Engineer: The target is bacterial dTDP-4-dehydrorhamnose 3,5-epimerase, an enzyme of rhamnose synthesis.

Target sequence: MSEIKIIEGGIFTDSRGRISHVNDLDMSEVARFYAIYHSDTSVVRAWHAHQKEKKWFYVLKGAFTSAFVKIDNWEQPSLDLKPEVFHLSAETSRVVCVPEGYANGFKAEEPDSILLVFSNKILSEAVNDSWRYDSHLWMNWNSI

The starting minibinder: SEKEEEIRKIAKENIEELREVFKKNNNFASMIEKIVKILERFSEKLKPLGPNFTFIITFERTDGDAFVVISIKDDNGNTFRIRYRD

Predicted starting complex, target first:
């Protein structure tokens, strides 16, 4: 069974600036990445799910509430699935490693937040592995 | 439209620098530092064009090169897509 894992990094700060790192992240699996910018906190991106795609999530700037749901039935998922919820912030350098078979969702906690997403699949491999469910199916994004 | 032309101009100004960062295959810390700076500058240039932009920048490494696409969604739900070499 695959579970969500946290890969811890660190932040080094001196008079010239700061460096955020995640030295334990194995970049050799990464085939594609993308950055998502949200100018304000009103936008919800949920639920996007993948049967075969593994993803890593990292906050570059600001903060996101991130939620992940293991899908039990892809055509008609259960209504009572419980999301695993994480607060991810640029102030704490860490990567959330999400195995295949999960839905993901995000809402920015600060304006001008930037999320970096890594994937083990190139786009041509992922084209037919995109499942979408109603954003409020498992989580009330307005209460957070 | 005039807004669309300005969005495309801003995207083109930034896409080459983004491509170079991804093409050079820097380690994680160095890549993050450079990407943050570029994206902060890009977002600041977009703000005068509307209050609620979102954008997605997709990078895919290919043999000896990097493919970059910028997708921008404005506050009316219109989507603009810019590819390297457009």
């Amino acid at each position: 069974m695959s579970e969500i894992k946290i890969i811890e990094g660190g932040i080094f700060t001196d008079s010239r600036g700061r460096i955020s790192h995640v030295n334990d992240l194995d970049m050799s699996e990464v085939a594609r990445f993308y950055a998502i910018y949200h100018s304000d906190t009103s936008v919800v991106r949920a639920w996007h799910a993948h049967q075969k795609e593994k993803k890593w999530f990292y906050v570059l700037k600001g903060a996101f509430t991130s939620a992940f749901v293991k899908i039990d039935n892809w055509e008609q998922p259960s209504l009572d699935l419980k999301p695993e919820v994480f607060h991810l912030s640029a102030e704490t350098s860490r990567v959330v490693c999400v195995p295949e078979g999960y839905a993901n969702g995000f809402k920015a906690e600060e304006p001008d937040s930037i999320l970096l997403v890594f994937s083990n699949k190139i786009l041509s491999e992922a084209v037919n592995d995109s499942w979408r469910y109603d954003s409020h199916l498992w989580m009330n994004w307005n209460s957070i | 439209s005039e807004k669309e032309e300005e969005i495309r101009k801003i995207a083109k100004e930034n896409i080459e620098e983004l491509r170079e960062v991804f093409k050079k295959n820097n380690n994680f810390a160095s890549m993050i530092e450079k990407i943050v700076k570029i994206l902060e500058r890009f977002s600041e240039k977009l703000k005068p064009l509307g209050p609620n932009f979102t954008f997605i920048i997709t990078f895919e490494r290919t043999d000896g090169d990097a493919f970059v696409v910028i997708s921008i969604k404005d506050d009316n739900g219109n989507t603009f897509r810019i590819r390297y070499r457009d």

Where does it sit?

Analyst: On a site made mostly of beta strands. The binder's first strand pairs with target residues F33 to S39, and its second helix covers target Y58, L60, I114 and F118. All structures and binding changes here are computed predictions, not measurements. Each design adds substitutions to the template, the best binder so far.

Engineer: Binder L39 touches target I114, and I57 pairs with target A35. With L to F at position 39 and I to V at 57, is the complex more or less stable?

Analyst: Less stable, by prediction. F39 adds contact with target A35, but binder F53 loses a backbone bond to target S39. The bulkier ring may disturb the strand pairing.

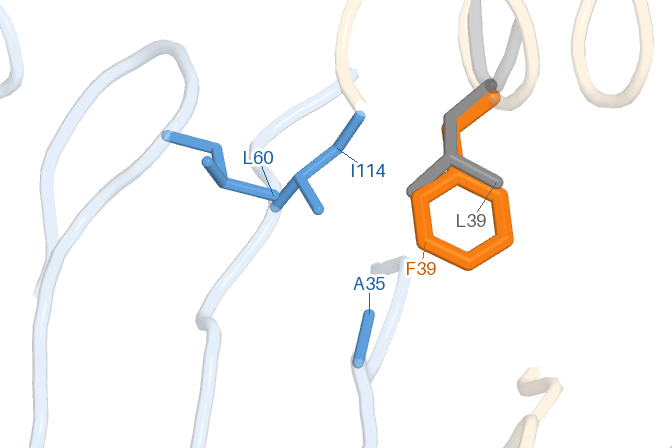
L to F at 39 near target A35, L60 and I114, with the old side chain gray, the new orange and the target blue. Here and below, any dashes link polar atoms that lie close in one sampled model; the text goes by what most predictions agree on, which may be fewer bonds.

Engineer: Binder F22 and F59 both rest against target F33. Does a design with F to V at 22 and F to Y at 59 retain less affinity?

Analyst: Yes, it is predicted to retain less. Both still touch target F33, while binder E60 leaves target I122. The contacts don't single out a cause.

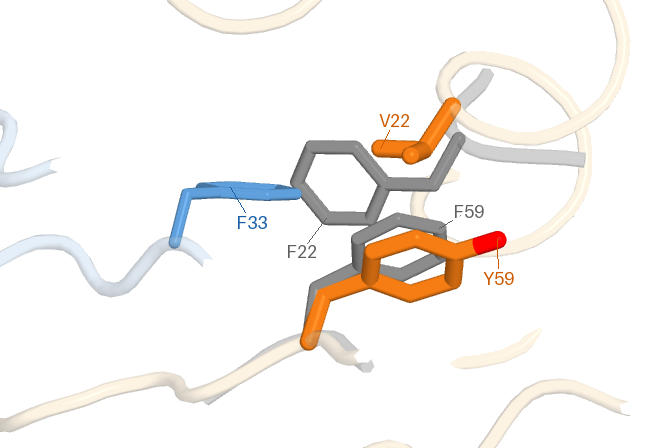
F to Y at 59 and F to V at 22, beside target F33.

Engineer: Binder M31 meets target F33 and F118, and T58 meets target R32 and Y34. Is binding preserved, improved or reduced following M to Q at 31 and T to E at 58?

Analyst: Sharply reduced in the model, which finds no reliable placement. Burying polar glutamine among aromatic rings may be costly, though the glutamate could also contribute.

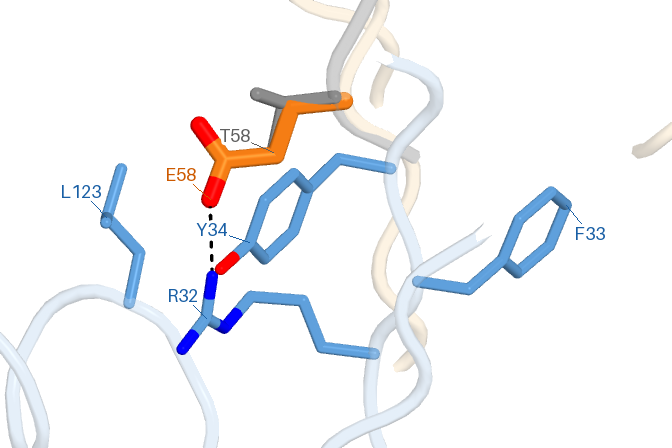
T to E at 58, with target R32, F33, Y34 and L123.

Engineer: Binder F28 nestles among target V22, L25, M27, Y58 and F118. M31 touches target F33 and F118, and I32 target Y58 and L60. How stable is the complex with F to V at 28, M to I at 31 and I to L at 32?

Analyst: It is modelled as less stable. V28 reaches only target M27, I31 merely grazes it, and L32 keeps only Y58. Valine is probably too short for that hydrophobic pocket.

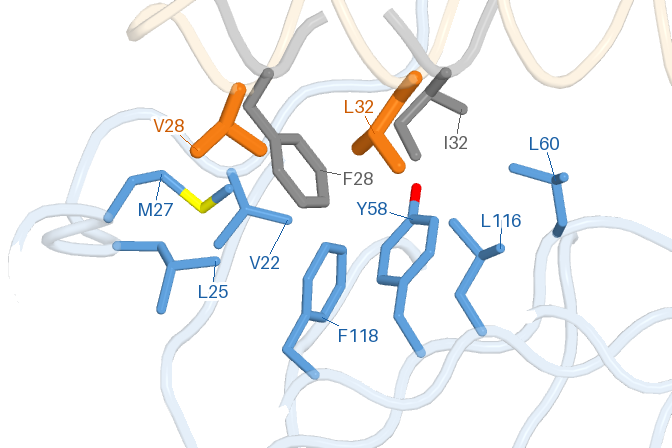
F to V at 28 and I to L at 32, near target M27, Y58 and F118.

Engineer: Binder I35 brushes target L60, I57 pairs with target A35, and E60 contacts target I122 and L123. Do I to N at 35, I to K at 57 and E to N at 60 cost affinity?

Analyst: Yes, predicted affinity falls. Those contacts persist, but binder T58 leaves target R32. Making two isoleucines polar may weaken the packing between binder helix and strand.

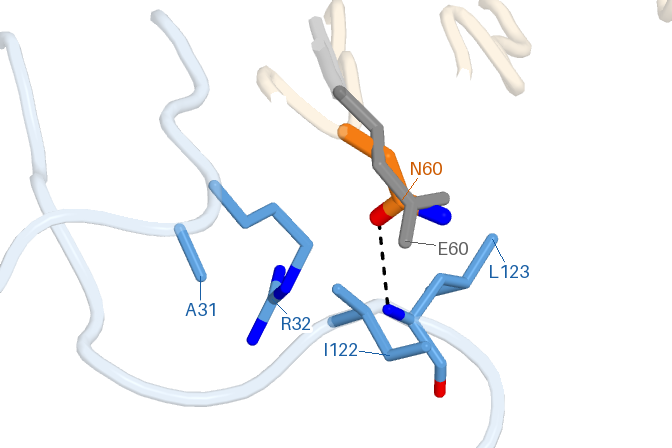
E to N at 60, with target A31, R32, I122 and L123.

Engineer: Binder F28 fills its pocket, and A29 touches target H21. What happens to binding following F to Y at 28 and A to V at 29?

Analyst: The prediction is reduced binding. Y28 touches only target M27 and F33, and V29 has no lasting contact. The hydroxyl may suit the pocket poorly, or valine may crowd the helix.

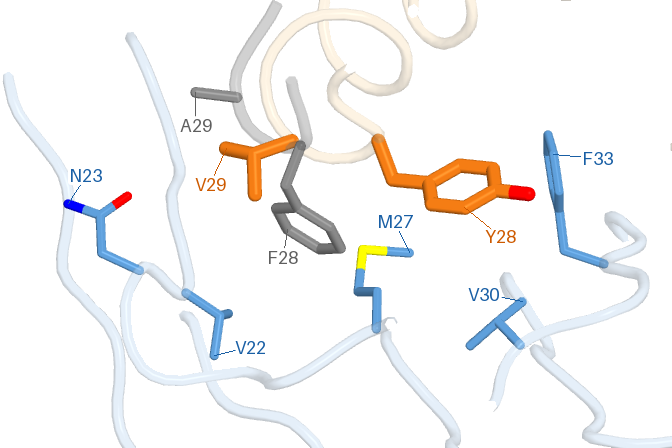
F to Y at 28 and A to V at 29 near target V22, M27 and F33, with the old binder overlaid on the new pose.

Engineer: Take F to Y at 28 in that pocket, with M to V at 31 and F to M at 59, both neighbors of target F33. More or less stable?

Analyst: Far less stable, as computed, with no trustworthy pose. Changing adjoining hydrophobic anchors together may leave too little to seat the binder.

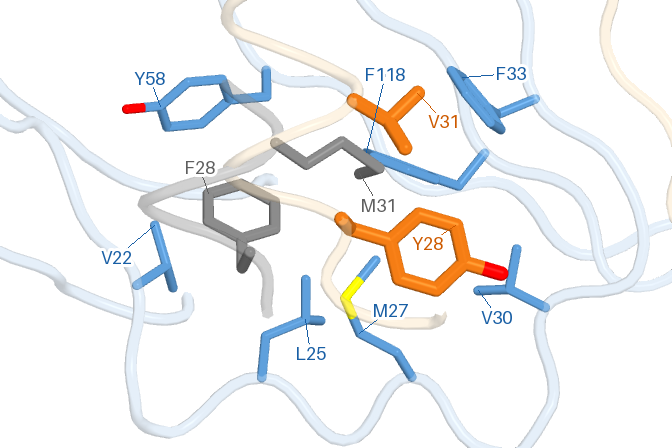
F to Y at 28 and M to V at 31, near target M27, F33 and F118.

Engineer: Binder F28 and I32 share target Y58, and L39 touches target I114. Do F to V at 28, I to L at 32 and L to M at 39 leave less affinity?

Analyst: Yes, less is expected. L32 shifts to target L116 and M39 adds A35, but V28 loses steady contact. The vacated pocket likely outweighs those gains.

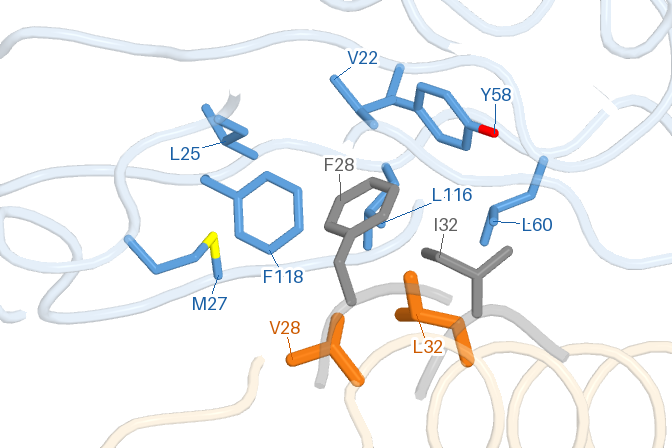
F to V at 28 and I to L at 32, near target Y58, L60 and L116.

Engineer: Binder F55 pairs with and lies against target Y37, while T58 touches target R32 and Y34. How does binding respond to F to M at 55 and T to K at 58?

Analyst: It is reduced in the prediction. M55 keeps target Y37, but K58 loses R32. Charge repulsion or the loss of ring packing could be responsible.

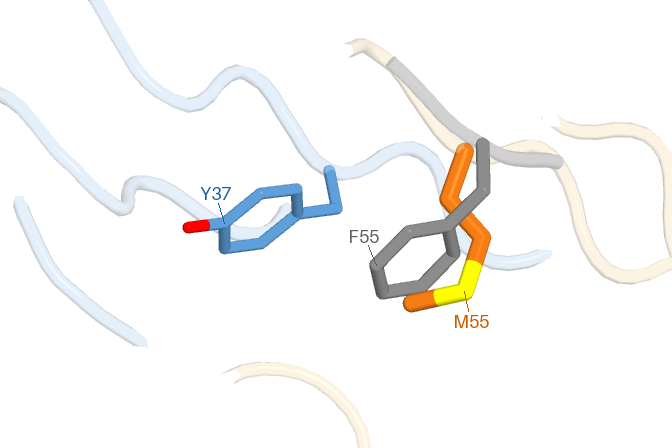
F to M at 55, beside target Y37.

Engineer: Binder S43 touches target Y37, and F59 pairs with and contacts target F33. With S to I at 43 and F to V at 59, is the complex more or less stable?

Analyst: Much more stable, by prediction, so this becomes the template. I43 bridges target Y37 and I114, and V59 retains F33. Binder F22 gains target A31 and R32, and binder R61 bonds to the target V30 backbone. Isoleucine plausibly extends the hydrophobic seal while compact valine lets the strand settle, but their effects aren't separated.

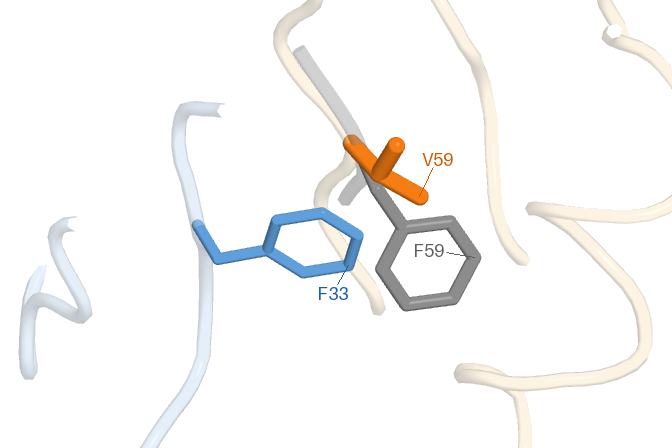
F to V at 59, beside target F33.

Engineer: Binder F28 now also reaches target H21 and V95. I32 touches target Y58 and L60, and T54 target H38 and V43. Do F to L at 28, I to V at 32 and T to E at 54 lower affinity?

Analyst: Yes, predicted affinity drops, although E54 forms a salt bridge with target R45. V32 keeps its partners, but L28 misses target H21, M27 and V95, suggesting an underfilled pocket.

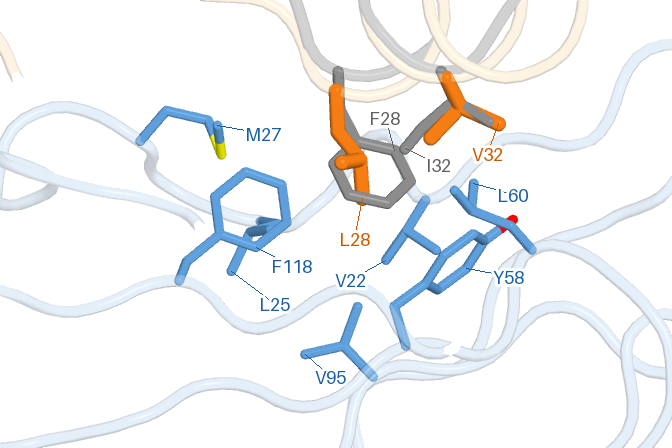
F to L at 28 and I to V at 32, near target L25, Y58 and V95.

Engineer: Besides F28 in the pocket, binder L39 touches target I114 and N52 hydrogen-bonds to target S39. What becomes of binding following F to M at 28, L to P at 39 and N to F at 52?

Analyst: Modelled binding is greatly reduced. M28 holds only target M27, P39 moves to A35 and L60, and F52 bonds to S39 through its backbone. Proline likely distorts the helix, compounding the lost ring.

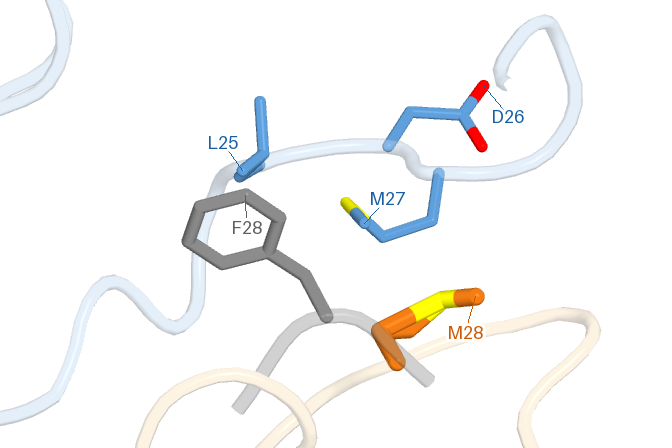
F to M at 28 near target L25, D26 and M27, with the old binder overlaid on the new pose.

Engineer: Binder N26 touches target M27, while N52 and F53 bond to target S39. With N to G at 26, N to D at 52 and F to E at 53, how does stability change?

Analyst: The complex is predicted to be far less stable. G26 loses contact, and D52 and E53 only skim the target, without the S39 bonds. Nearby target D40 may repel these acids.

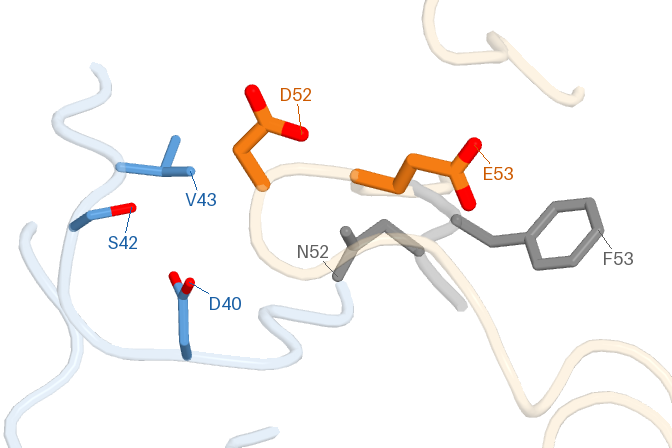
N to D at 52 and F to E at 53 near target D40, S42 and V43, with the old binder overlaid on the new pose.

Engineer: Binder I32 contacts target Y58 and L60, I43 target Y37 and I114, and F53 target S39. Is less affinity retained after I to T at 32, I to Q at 43 and F to N at 53?

Analyst: Yes, less in the model. T32 loses target L60, N53 loses the S39 bonds, and Q43 trades I114 for a hydrogen bond to K61. Polar side chains seem to cover this surface poorly.

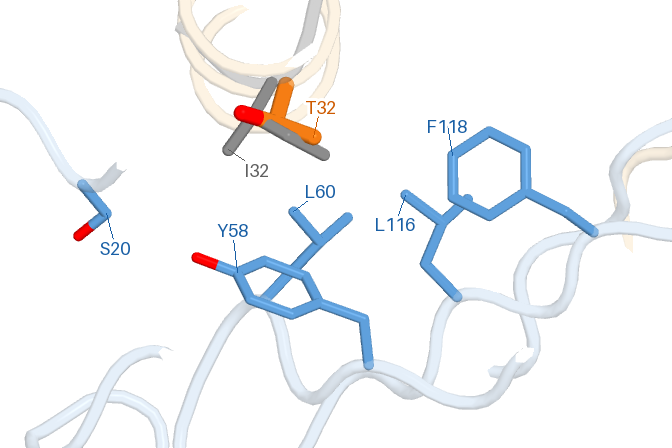
I to T at 32, near target Y58, L60 and L116.

Engineer: Binder F28 occupies the pocket, N52 bonds to target S39, and F55 lies on target Y37. Is binding preserved, improved or reduced following F to I at 28, N to I at 52 and F to H at 55?

Analyst: Strongly reduced, as computed. H55 keeps target Y37, but I28 loses Y58 and F118, and I52 loses the S39 bond. Both ends of the interface probably loosen.

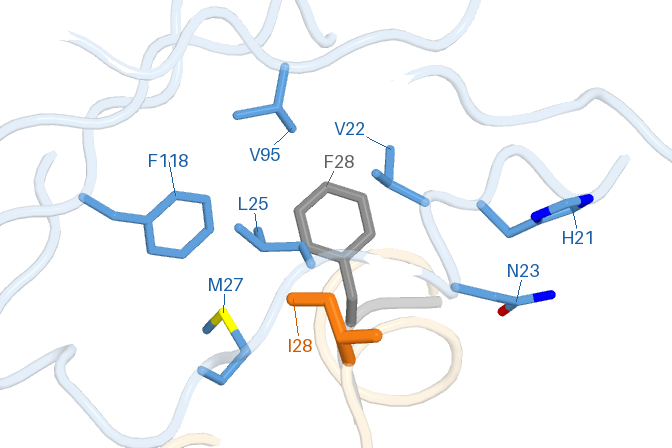
F to I at 28, near target V22, M27 and F118.

Engineer: Next to the pocket residue F28, binder A29 touches target H21; T54 touches target H38 and V43. More or less stable with F to K at 28, A to L at 29 and T to D at 54?

Analyst: Much less stable, by prediction. L29 moves to target V22 and N23 and D54 bonds to S39, but K28 just brushes M27. The hydrophobic pocket likely excludes its charge.

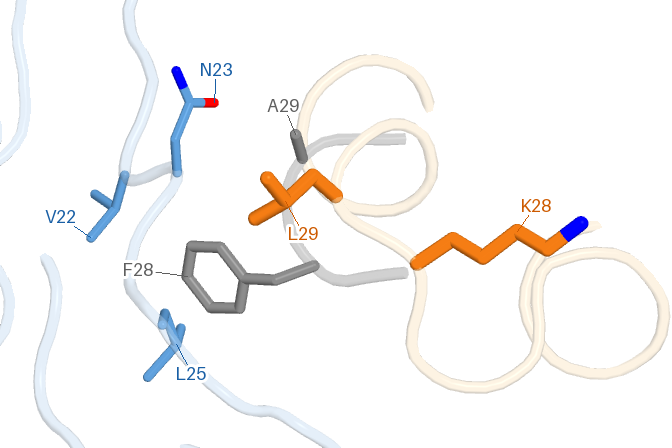
F to K at 28 and A to L at 29 near target V22, N23 and L25, with the old binder overlaid on the new pose.

Engineer: Binder E60 touches target R32, I122 and L123, bonding to the L123 backbone; E5 and S71 make no steady contact. Do E to K at 5, E to L at 60 and S to E at 71 leave less affinity?

Analyst: No, it is predicted to hold more, and becomes the template. L60 loses target L123 but keeps R32 and I122, while binder L18 and T58 gain contact with target F33. Leucine may suit I122 better, though K5 and E71, still out of contact, could help indirectly.

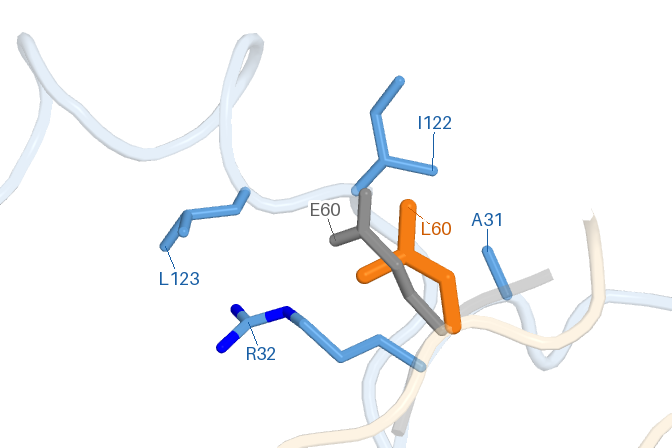
E to L at 60, with target A31, R32, I122 and L123.

Engineer: Which design is best overall?

Analyst: That one, carrying K5, I43, V59, L60 and E71. It is predicted to bind far better than the start, with a confidently modelled interface.

Its sequence: SEKEKEIRKIAKENIEELREVFKKNNNFASMIEKIVKILERFIEKLKPLGPNFTFIITVLRTDGDAFVVIEIKDDNGNTFRIRYRD

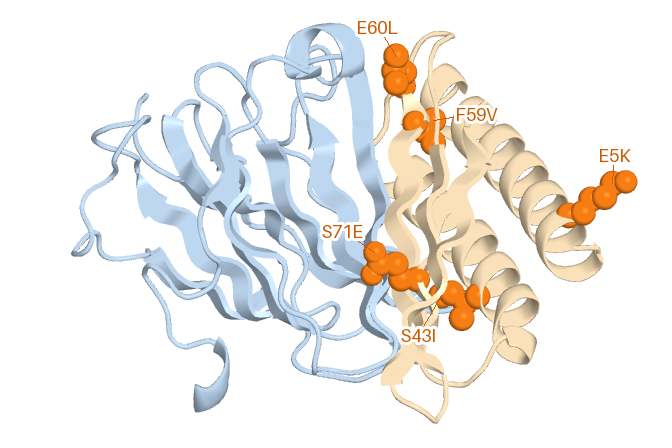
The final complex, target pale blue and binder pale orange, with side chains differing from the start as orange spheres.

Engineer: What does this target want from a binder?

Analyst: The predictions favor a strand whose residues 53 to 59 pair with target F33 to S39, beside a hydrophobic helix face. They favor phenylalanine at binder 28, against target V22, L25, M27, Y58 and F118: every design replacing it fares worse, though always with other substitutions. Binder M31, I32, L39 and I43 extend that packing toward target I114 and Y37, and E40 pairs with target K61. Along the strand, they favor phenylalanines at 53 and 55 by target Y37, compact valine at 59 by F33, and leucine at 60 by I122. They disfavor polar or charged residues on the buried helix face, proline within that helix, and acids at binder 52 and 53.